The target is a deazaflavin-dependent nitroreductase from Actinomycetes: MAYLRIDGKLIVIGSFAGADVNPAWVHNLRANPAAHVEIGTESFDVIARELPPAERDAAFPKITAAAPGFGDYQAKTTRVIPLFELQPTN

The starting binder is an antibody Fv: VH: EVQLQQSGPELVKPGASVKISCKASGYTFTYSDMNWVKQSHGKSLEWIGDIITQRGKTSYNQKFKARATLTVDKSSSTAYMELRSLTSEDSAVYYCVKADSGDDDVEIFEVWGTGTTVTVSS VL: DIVMTQSPASLAVSLGQRATISCRASKSLFALSINFLHWYQQKPGQPPKLLIYLASKLASGVPVRFSGSGSGTDFTLNIHPVEEEDVATYYCQHTWRLPYTFGSGTKLEIK

Predicted complex (target, then binder):
């Protein structure tokens, strides 16, 4: 799972390469934001917060600056690729 | 099981066009993009482009953009690549390639088609 | 375009020994805690088959004697122990950005 920290927040990217549909995990997090995640060598429980449009649009250029291929994915799709903040609960 | 069955070999003259088919089965066709790759003489691999199967939006390697056209027929789960103005340098095996549609965030060439040999002879 | 340089172009390895194949990218392929680098195996007369994705993850059904390592610009495919069925050409590929490019391949033979 691709992720980065922006201003101390752990952000994950709801890309599905260039597909016009969200991956299953995006639908799952929207339905139930409580999740167990494995990132790097760690695993922990989180509450996922989908970034509102203004916050998402401010964060996405930081992602494409780090990994330009995500700009290619966004250009291919009509959906707005969602971003989620993962907030540890334990 | 995911399978990508391609059309049979083509023998064509310089200046002609060829249209290769790629019939997909074993997955939801509109949930993955389809890529096309050229393999010259069993060696060099070159990405030609891709197509978003749901709405037909294409991206092309600039090398092929003037002569290649990617299309899909969603009702038959079939992708097509047309290559125009053929020369001997276009003699190659052409593959369709399904991108990964699992939990991964990034483009991965998961399943390759059976391959279509195009021979351009004068 | 990102240039992918493989070495060696070919190698011959005895059964049961280790084969090591290198891939170097002209730009770093590491970001967001992942490497955008993949390996494919192509046996004679067959299409390529996904072997390793994201530098080190084995594709479904790939035996554990295959392993991938490296990060950034330098990546390695290891095969240990080498078996008769491993006679193939191996390609690295990036999906960092368009256009996607491949290494020129490494042909593995049994000596």
């Amino acid at each position: 799972m691709a992720y980065l920290r922006i201003d101390g927040k752990l952000i994950v990217i709801g890309s599905f390469a260039g597909a016009d549909v969200n991956p299953a995990w995006v639908h799952n997090l929207r339905a139930n934001p409580a999740a167990h995640v494995e990132i790097g060598t760690e695993s922990f429980d989180v509450i996922a917060r989908e970034l509102p449009p203004a916050e998402r649009d401010a964060a996405f250029p930081k992602i494409t600056a780090a990994a330009p291929g995500f700009g290619d994915y966004q250009a291919k799709t009509t959906r707005v690729i969602p971003l989620f903040e993962l907030q540890p609960t334990n | 099981e995911v399978q990508l069955q391609q059309s049979g070999p083509e023998l064509v003259k310089p200046g002609a066009s060829v249209k290769i088919s790629c019939k997909a089965s074993g997955y939801t066709f509109t949930y993955s993009d389809m890529n096309w790759v050229k393999q010259s003489h069993g060696k060099s691999l070159e990405w030609i482009g891709d197509i978003i199967t749901q709405r037909g939006k294409t991206s092309y390697n600039q090398k092929f953009k003037a002569r290649a056209t990617l299309t899909v027929d969603k009702s038959s789960s079939t992708a097509y690549m047309e290559l125009r103005s053929l020369t001997s340098e276009d003699s190659a095996v052409y593959y369709c390639v399904k991108a990964d549609s699992g939990d991964d965030d990034v483009e991965i060439f998961e399943v390759w088609g059976t391959g279509t040999t195009v021979t351009v002879s004068s | 375009d990102i240039v992918m340089t493989q070495s060696p172009a070919s190698l011959a390895v005895s059964l049961g020994q280790r084969a090591t194949i290198s891939c170097r990218a002209s730009k770093s392929l590491f970001a967001l805690s992942i490497n955008f680098l993949h390996w494919y195996q192509q046996k004679p007369g067959q299409p390529p088959k996904l072997l390793i994705y994201l530098a080190s993850k084995l594709a479904s059904g790939v035996p554990v004697r295959f392993s991938g390592s490296g990060s950034g610009t330098d990546f390695t495919l290891n095969i240990h122990p080498v078996e008769e069925e491993d006679v193939a050409t191996y390609y690295c590929q990036h999906t960092w950005r368009l256009p996607y490019t491949f290494g020129s391949g490494t042909k593995l033979e049994i000596k």

Antibody residues are marked HC (heavy chain) or LC (light chain) and numbered sequentially along each chain; unmarked residues belong to the target. The site comprises the N-terminal residues Met1 to Leu4, the stretch from Ser15 through a loop to Trp25, and the largely helical region from Ala66 to Thr78. All structures and binding effects here are computed, and none has been measured. Each variant is compared with the parent, the best design so far.

What happens if we combine HC Asp103→Tyr, HC Glu107→Thr, LC Ser33→Ala and LC Leu98→Ile? The set is predicted to be neutral, so the parent stays. HC Tyr103 finds a contact with Ala24, while LC Ala33 gives up a hydrogen bond to Tyr3. HC Thr107 stops packing against Ala17 and Tyr73 but keeps its backbone hydrogen bond to Tyr73. Gains and losses may cancel.

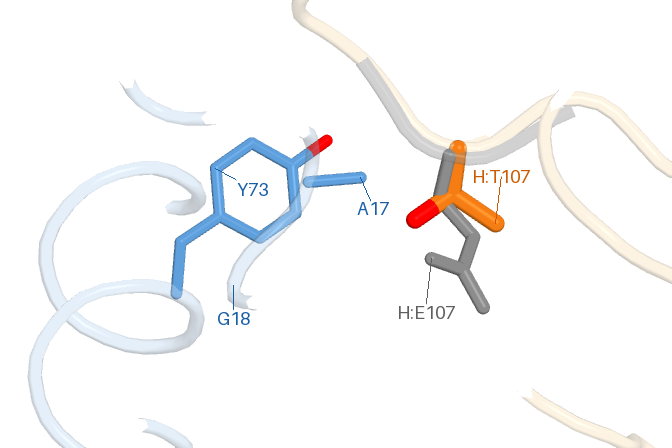
HC Glu107→Thr near Ala17 and Tyr73, with the old side chain gray, the new one orange and target residues blue. These views use one predicted model apiece and draw its polar contacts as dashes; only those that persist from model to model count as bonds in the text.

How about HC Tyr31→Phe, HC Asp105→Thr, LC Leu32→Val and LC Leu98→Val? Predicted affinity rises, and this variant becomes the parent. HC Thr105, in CDR-H3, adds packing against Ser15 and Trp25 and a backbone bond to Ala17. LC Val32, in CDR-L1, still sits against hydrophobic Leu4 and Phe70 and now touches Ile13. HC Phe31 leaves Val21, and LC Val98 keeps its backbone bond to Asp72. No single mutation can take the credit.

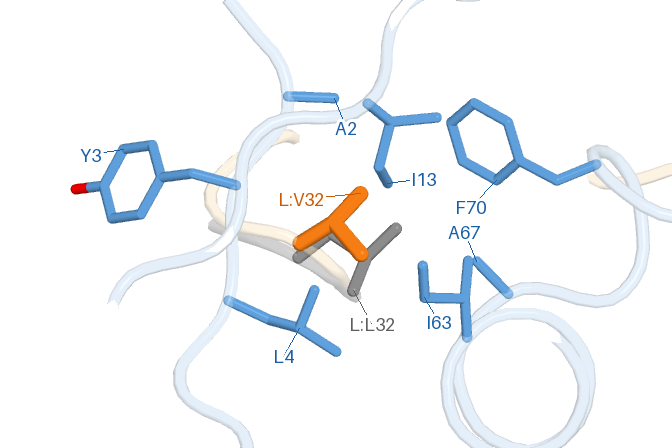
LC Leu32→Val among Tyr3, Leu4, Ile13 and Phe70.

What does HC Ile52→Phe do in CDR-H2? This variant is expected to be a weaker binder, and we discard it. The isoleucine lies against Gly18 and Lys76; the ring trades Gly18 for Ala19 and Asp20. A bulky, nonpolar group probably suits this spot between two charged residues poorly.

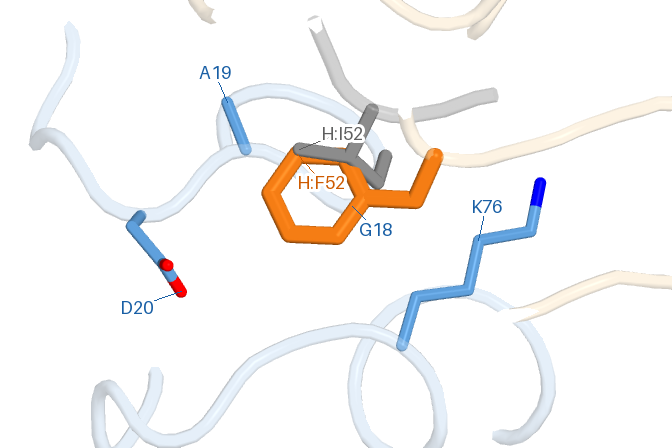
HC Ile52→Phe beside Gly18, Asp20 and Lys76.

Suppose we make HC Ser59→Thr, HC Asp103→Val, HC Thr105→Asp and LC Arg97→Ser together? Predicted affinity falls, so none is kept. HC Asp105 gains hydrogen bonds to Ala2 and Trp25, but LC Ser97 loses the arginine's salt bridge to Asp72 and its packing on Pro68. That loss is a plausible cause, though it is not isolated. HC positions 59 and 103 have little contact before or after.

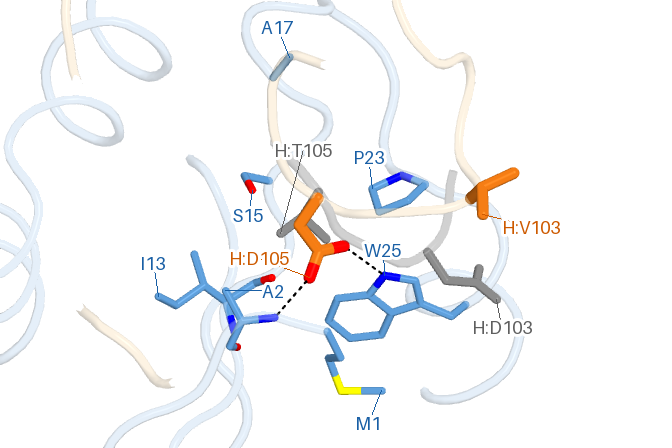
HC Thr105→Asp and HC Asp103→Val near Met1, Ser15 and Trp25.

What about HC Ser101→Pro alone? It is predicted to be neutral and is not retained. Proline keeps the serine's contact with Phe16 and adds Ala17, so CDR-H3 appears to accommodate the rigid ring without clear benefit.

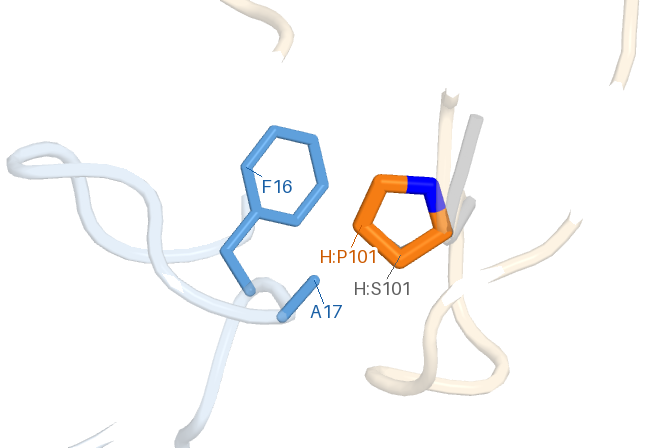
HC Ser101→Pro beside Phe16 and Ala17.

How does CDR-H2 respond to HC Ile52→Asn with HC Gln54→Ser? The pair is predicted to be beneficial and gives us a new parent. Where isoleucine only packs, HC Asn52 hydrogen-bonds to Asp20 and to the backbones of Gly18 and Lys76. HC Ser54 settles against Asp20, which the glutamine only grazes. Small polar groups seem to match this polar surface.

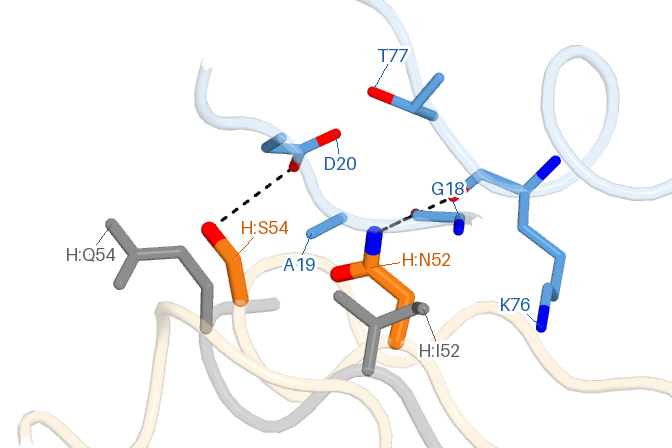
HC Ile52→Asn and HC Gln54→Ser near Gly18, Asp20 and Lys76.

And if we pair HC Phe31→Tyr with HC Arg55→Asn? We get what is expected to be a stronger binder, and both mutations carry forward. In this parent, HC position 31 touches Val21 with either ring. HC Asn55 replaces a salt bridge to Asp20 with hydrogen bonds to Asp20 and the Lys76 backbone, and packs against Thr78. A short amide linking both sides of the site may be worth more than a flexible charge.

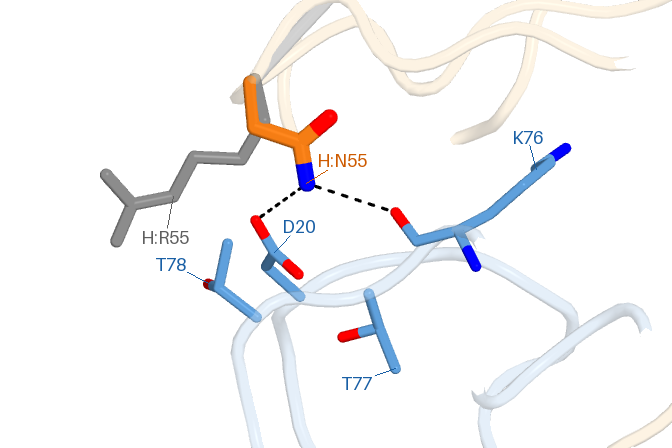
HC Arg55→Asn near Asp20, Lys76 and Thr78.

Does LC Val98→Leu matter? Predicted affinity holds steady, and the valine stays. Both residues touch Asp72 and bond to it through their backbone, which any similar side chain should allow.

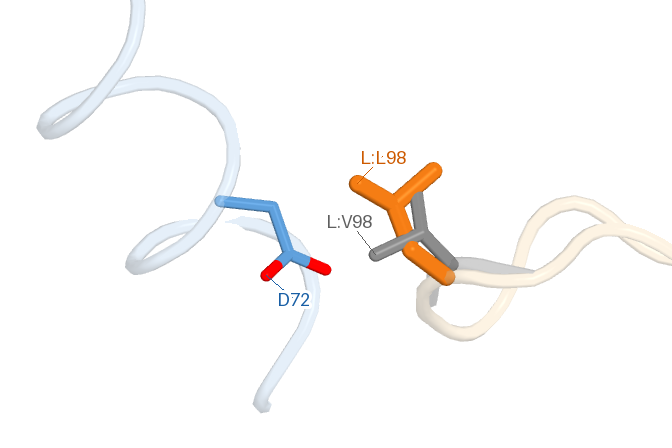
LC Val98→Leu beside Asp72.

What follows from HC Asn52→Lys plus HC Thr105→Phe? Predicted affinity falls sharply, leaving the parent in place. HC Lys52 forms a salt bridge with Asp20 but loses the bond to the Lys76 backbone, and nearby HC Asn55 lets go of Asp20 and Thr78. HC Phe105 packs against Phe16 and Trp25, yet the threonine's hydrogen bonds to Ser15 and Ala17 vanish. Either large residue may be disrupting a close polar fit.

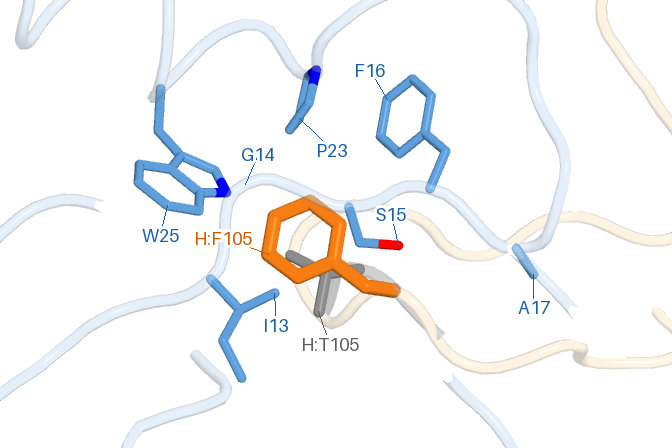
HC Thr105→Phe near Ser15, Phe16, Ala17 and Trp25.

What if HC Ser101→Pro and HC Thr105→Asp come together? This variant is expected to be a stronger binder and takes over as parent. HC Pro101 again touches Phe16 and Ala17. HC Asp105 keeps its backbone bonds to Ser15 and Ala17, adds one to Phe16, and hydrogen-bonds to Trp25. Both mutations have appeared before without a gain, so their effect may depend on each other or on the surrounding sequence.

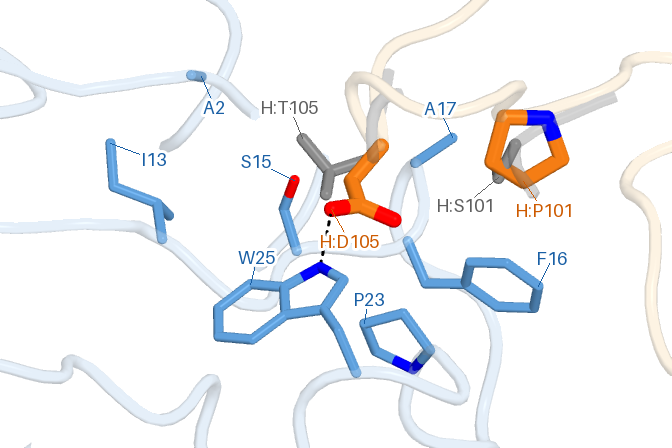
HC Thr105→Asp and HC Ser101→Pro near Ser15, Phe16, Ala17 and Trp25.

Where do HC Ser54→Thr, HC Asp105→Thr, HC Val106→Ile and LC Ser33→Ala take us? Together they are predicted to be neutral, and we keep the parent. HC Thr54 loses a hydrogen bond to Asp20, and HC Thr105 exchanges the bonds to Phe16 and Trp25 for another to Ser15. HC Ile106 still meets Phe70 and Tyr73, and LC Ala33 still meets Tyr3. HC position 105 seems able to use either small polar residue.

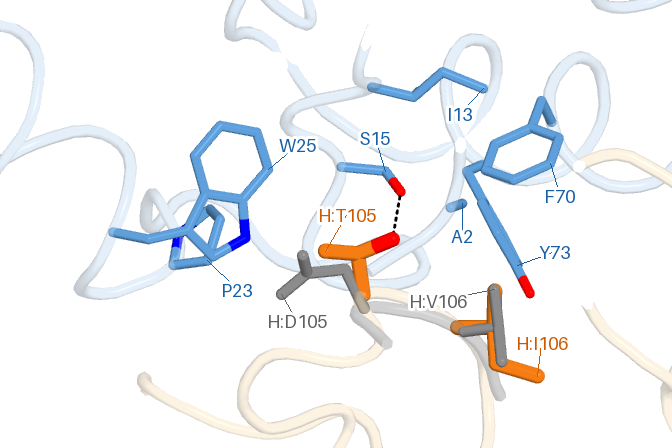
HC Asp105→Thr and HC Val106→Ile near Ser15, Trp25, Phe70 and Tyr73.

What comes of HC Asp33→Glu with HC Asn55→Glu? Predicted affinity barely moves, and neither is adopted. HC Glu33 preserves the salt bridge to Lys76 and reaches Gly18. HC Glu55 hydrogen-bonds to Thr77 and Thr78 in place of Asp20 and Lys76, but brings its negative charge close to Asp20, which may offset the gains.

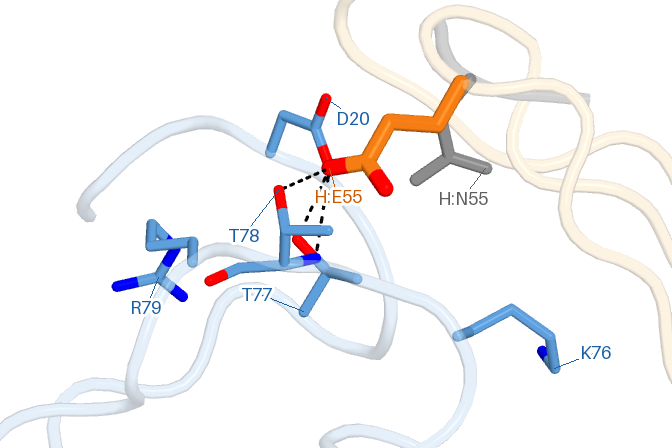
HC Asn55→Glu near Asp20, Thr77 and Thr78.

How does HC Asp33→Ile fare in CDR-H1? It is predicted to be beneficial, and the parent now carries it. The salt bridge to Lys76 disappears, and isoleucine packs against Gly18 instead. Lys76 keeps its salt bridge with HC Asp50 and gains a hydrogen bond from HC Ser59. With those partners available, covering the glycine with a nonpolar group apparently serves better than supplying a second acid.

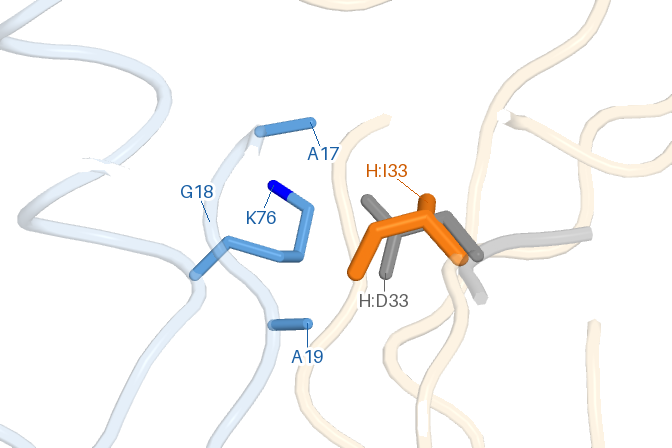
HC Asp33→Ile beside Gly18 and Lys76.

What do we get from HC Ser59→Arg and LC Val32→Ile? This is expected to be a much weaker binder, so we set it aside. HC Arg59 makes a salt bridge with Asp72, but replaces the hydrogen bond to Lys76 with a nearby like charge. LC Ile32 loses its contact with Ala2 and its backbone pairing with Tyr3. Either mutation could be responsible.

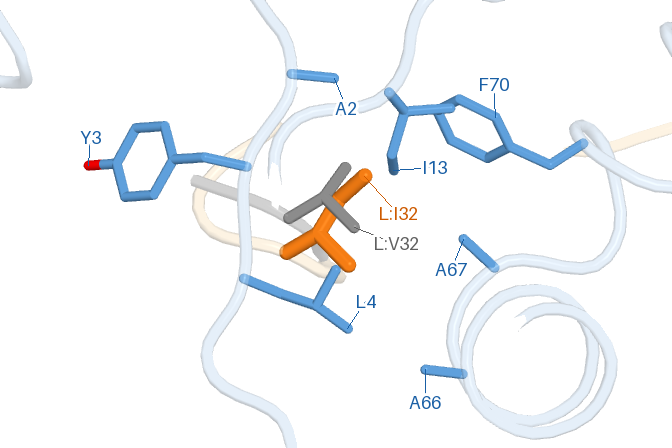
LC Val32→Ile among Ala2, Tyr3, Leu4 and Phe70.

How about HC Lys57→Asp alongside LC Val32→Phe? The combination is predicted to be deleterious and is dropped. The lysine packs against Lys76, whereas HC Asp57 makes no lasting contact despite its complementary charge. LC Phe32 shifts toward Ile6, Ile63 and Ala66, abandoning Phe70 and the Tyr3 pairing. Hydrogen bonds from HC Asn52 and HC Asn55 also go, so the disturbance appears to spread.

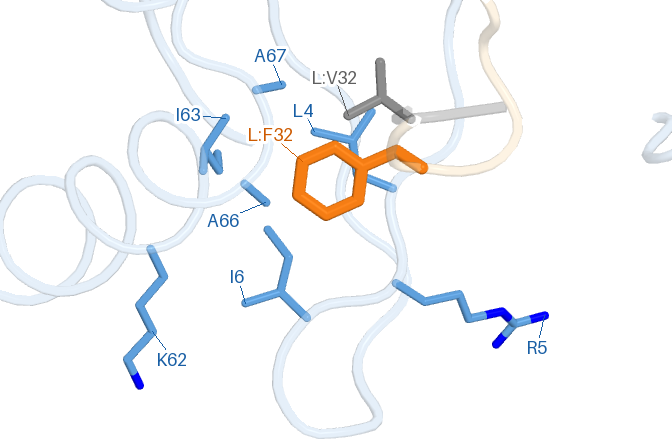
LC Val32→Phe near Leu4, Ile6, Ile63 and Ala66.

What is the effect of HC Glu107→Trp with LC Ile34→Met? Predicted affinity falls steeply, and the parent stands. HC Trp107 packs against Ala17 and Tyr73 but loses the backbone bond to Tyr73, while LC Met34 simply keeps the Ala2 contact. HC Ile33, HC Asn52 and HC Asp105 each lose an interaction too, suggesting that the large ring pushes neighboring loops out of place.

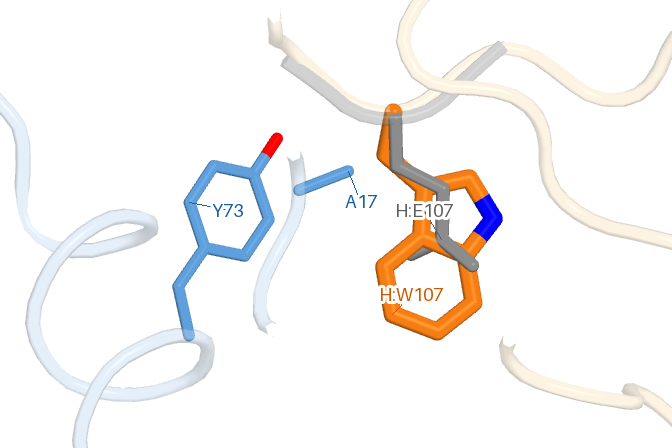
HC Glu107→Trp beside Ala17 and Tyr73.

The best design overall is the variant that introduces HC Asp33→Ile. It also differs from the start by HC Ile52→Asn, HC Gln54→Ser, HC Arg55→Asn, HC Ser101→Pro, LC Leu32→Val and LC Leu98→Val. It is expected to be a far stronger binder than the starting antibody, and its interface is modelled with confidence.

Its sequence is: VH: EVQLQQSGPELVKPGASVKISCKASGYTFTYSIMNWVKQSHGKSLEWIGDINTSNGKTSYNQKFKARATLTVDKSSSTAYMELRSLTSEDSAVYYCVKADPGDDDVEIFEVWGTGTTVTVSS VL: DIVMTQSPASLAVSLGQRATISCRASKSLFAVSINFLHWYQQKPGQPPKLLIYLASKLASGVPVRFSGSGSGTDFTLNIHPVEEEDVATYYCQHTWRVPYTFGSGTKLEIK

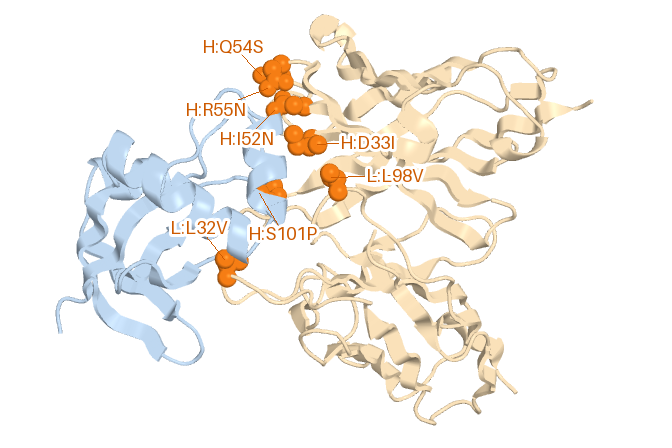
The whole final complex, with the target pale blue, the binder pale orange and side chains that differ from the start as orange spheres.

So what does this target want? Around Asp20 and Lys76, the predictions favor small polar residues: asparagine at HC 52 and 55, and serine at HC 54 and 59. One acid, HC Asp50, pairs with Lys76, while nonpolar HC Ile33 covers Gly18. CDR-H3 does best with aspartate or threonine at HC 105, bonding along the Ser15 loop, a branched hydrophobic residue at HC 106 against Phe70 and Tyr73, and an intact backbone bond from HC 107 to Tyr73. On the light chain, the favored arrangement has compact LC Val32 paired with the Tyr3 backbone, and LC Trp96 and LC Arg97 against Pro68.

The predictions disfavor bulky residues at HC 52 and, less certainly because they come with other mutations, large rings at HC 105, HC 107 and LC 32 or a positive charge at HC 59. Extra packing or a new salt bridge seems a poor trade when it costs backbone hydrogen bonds.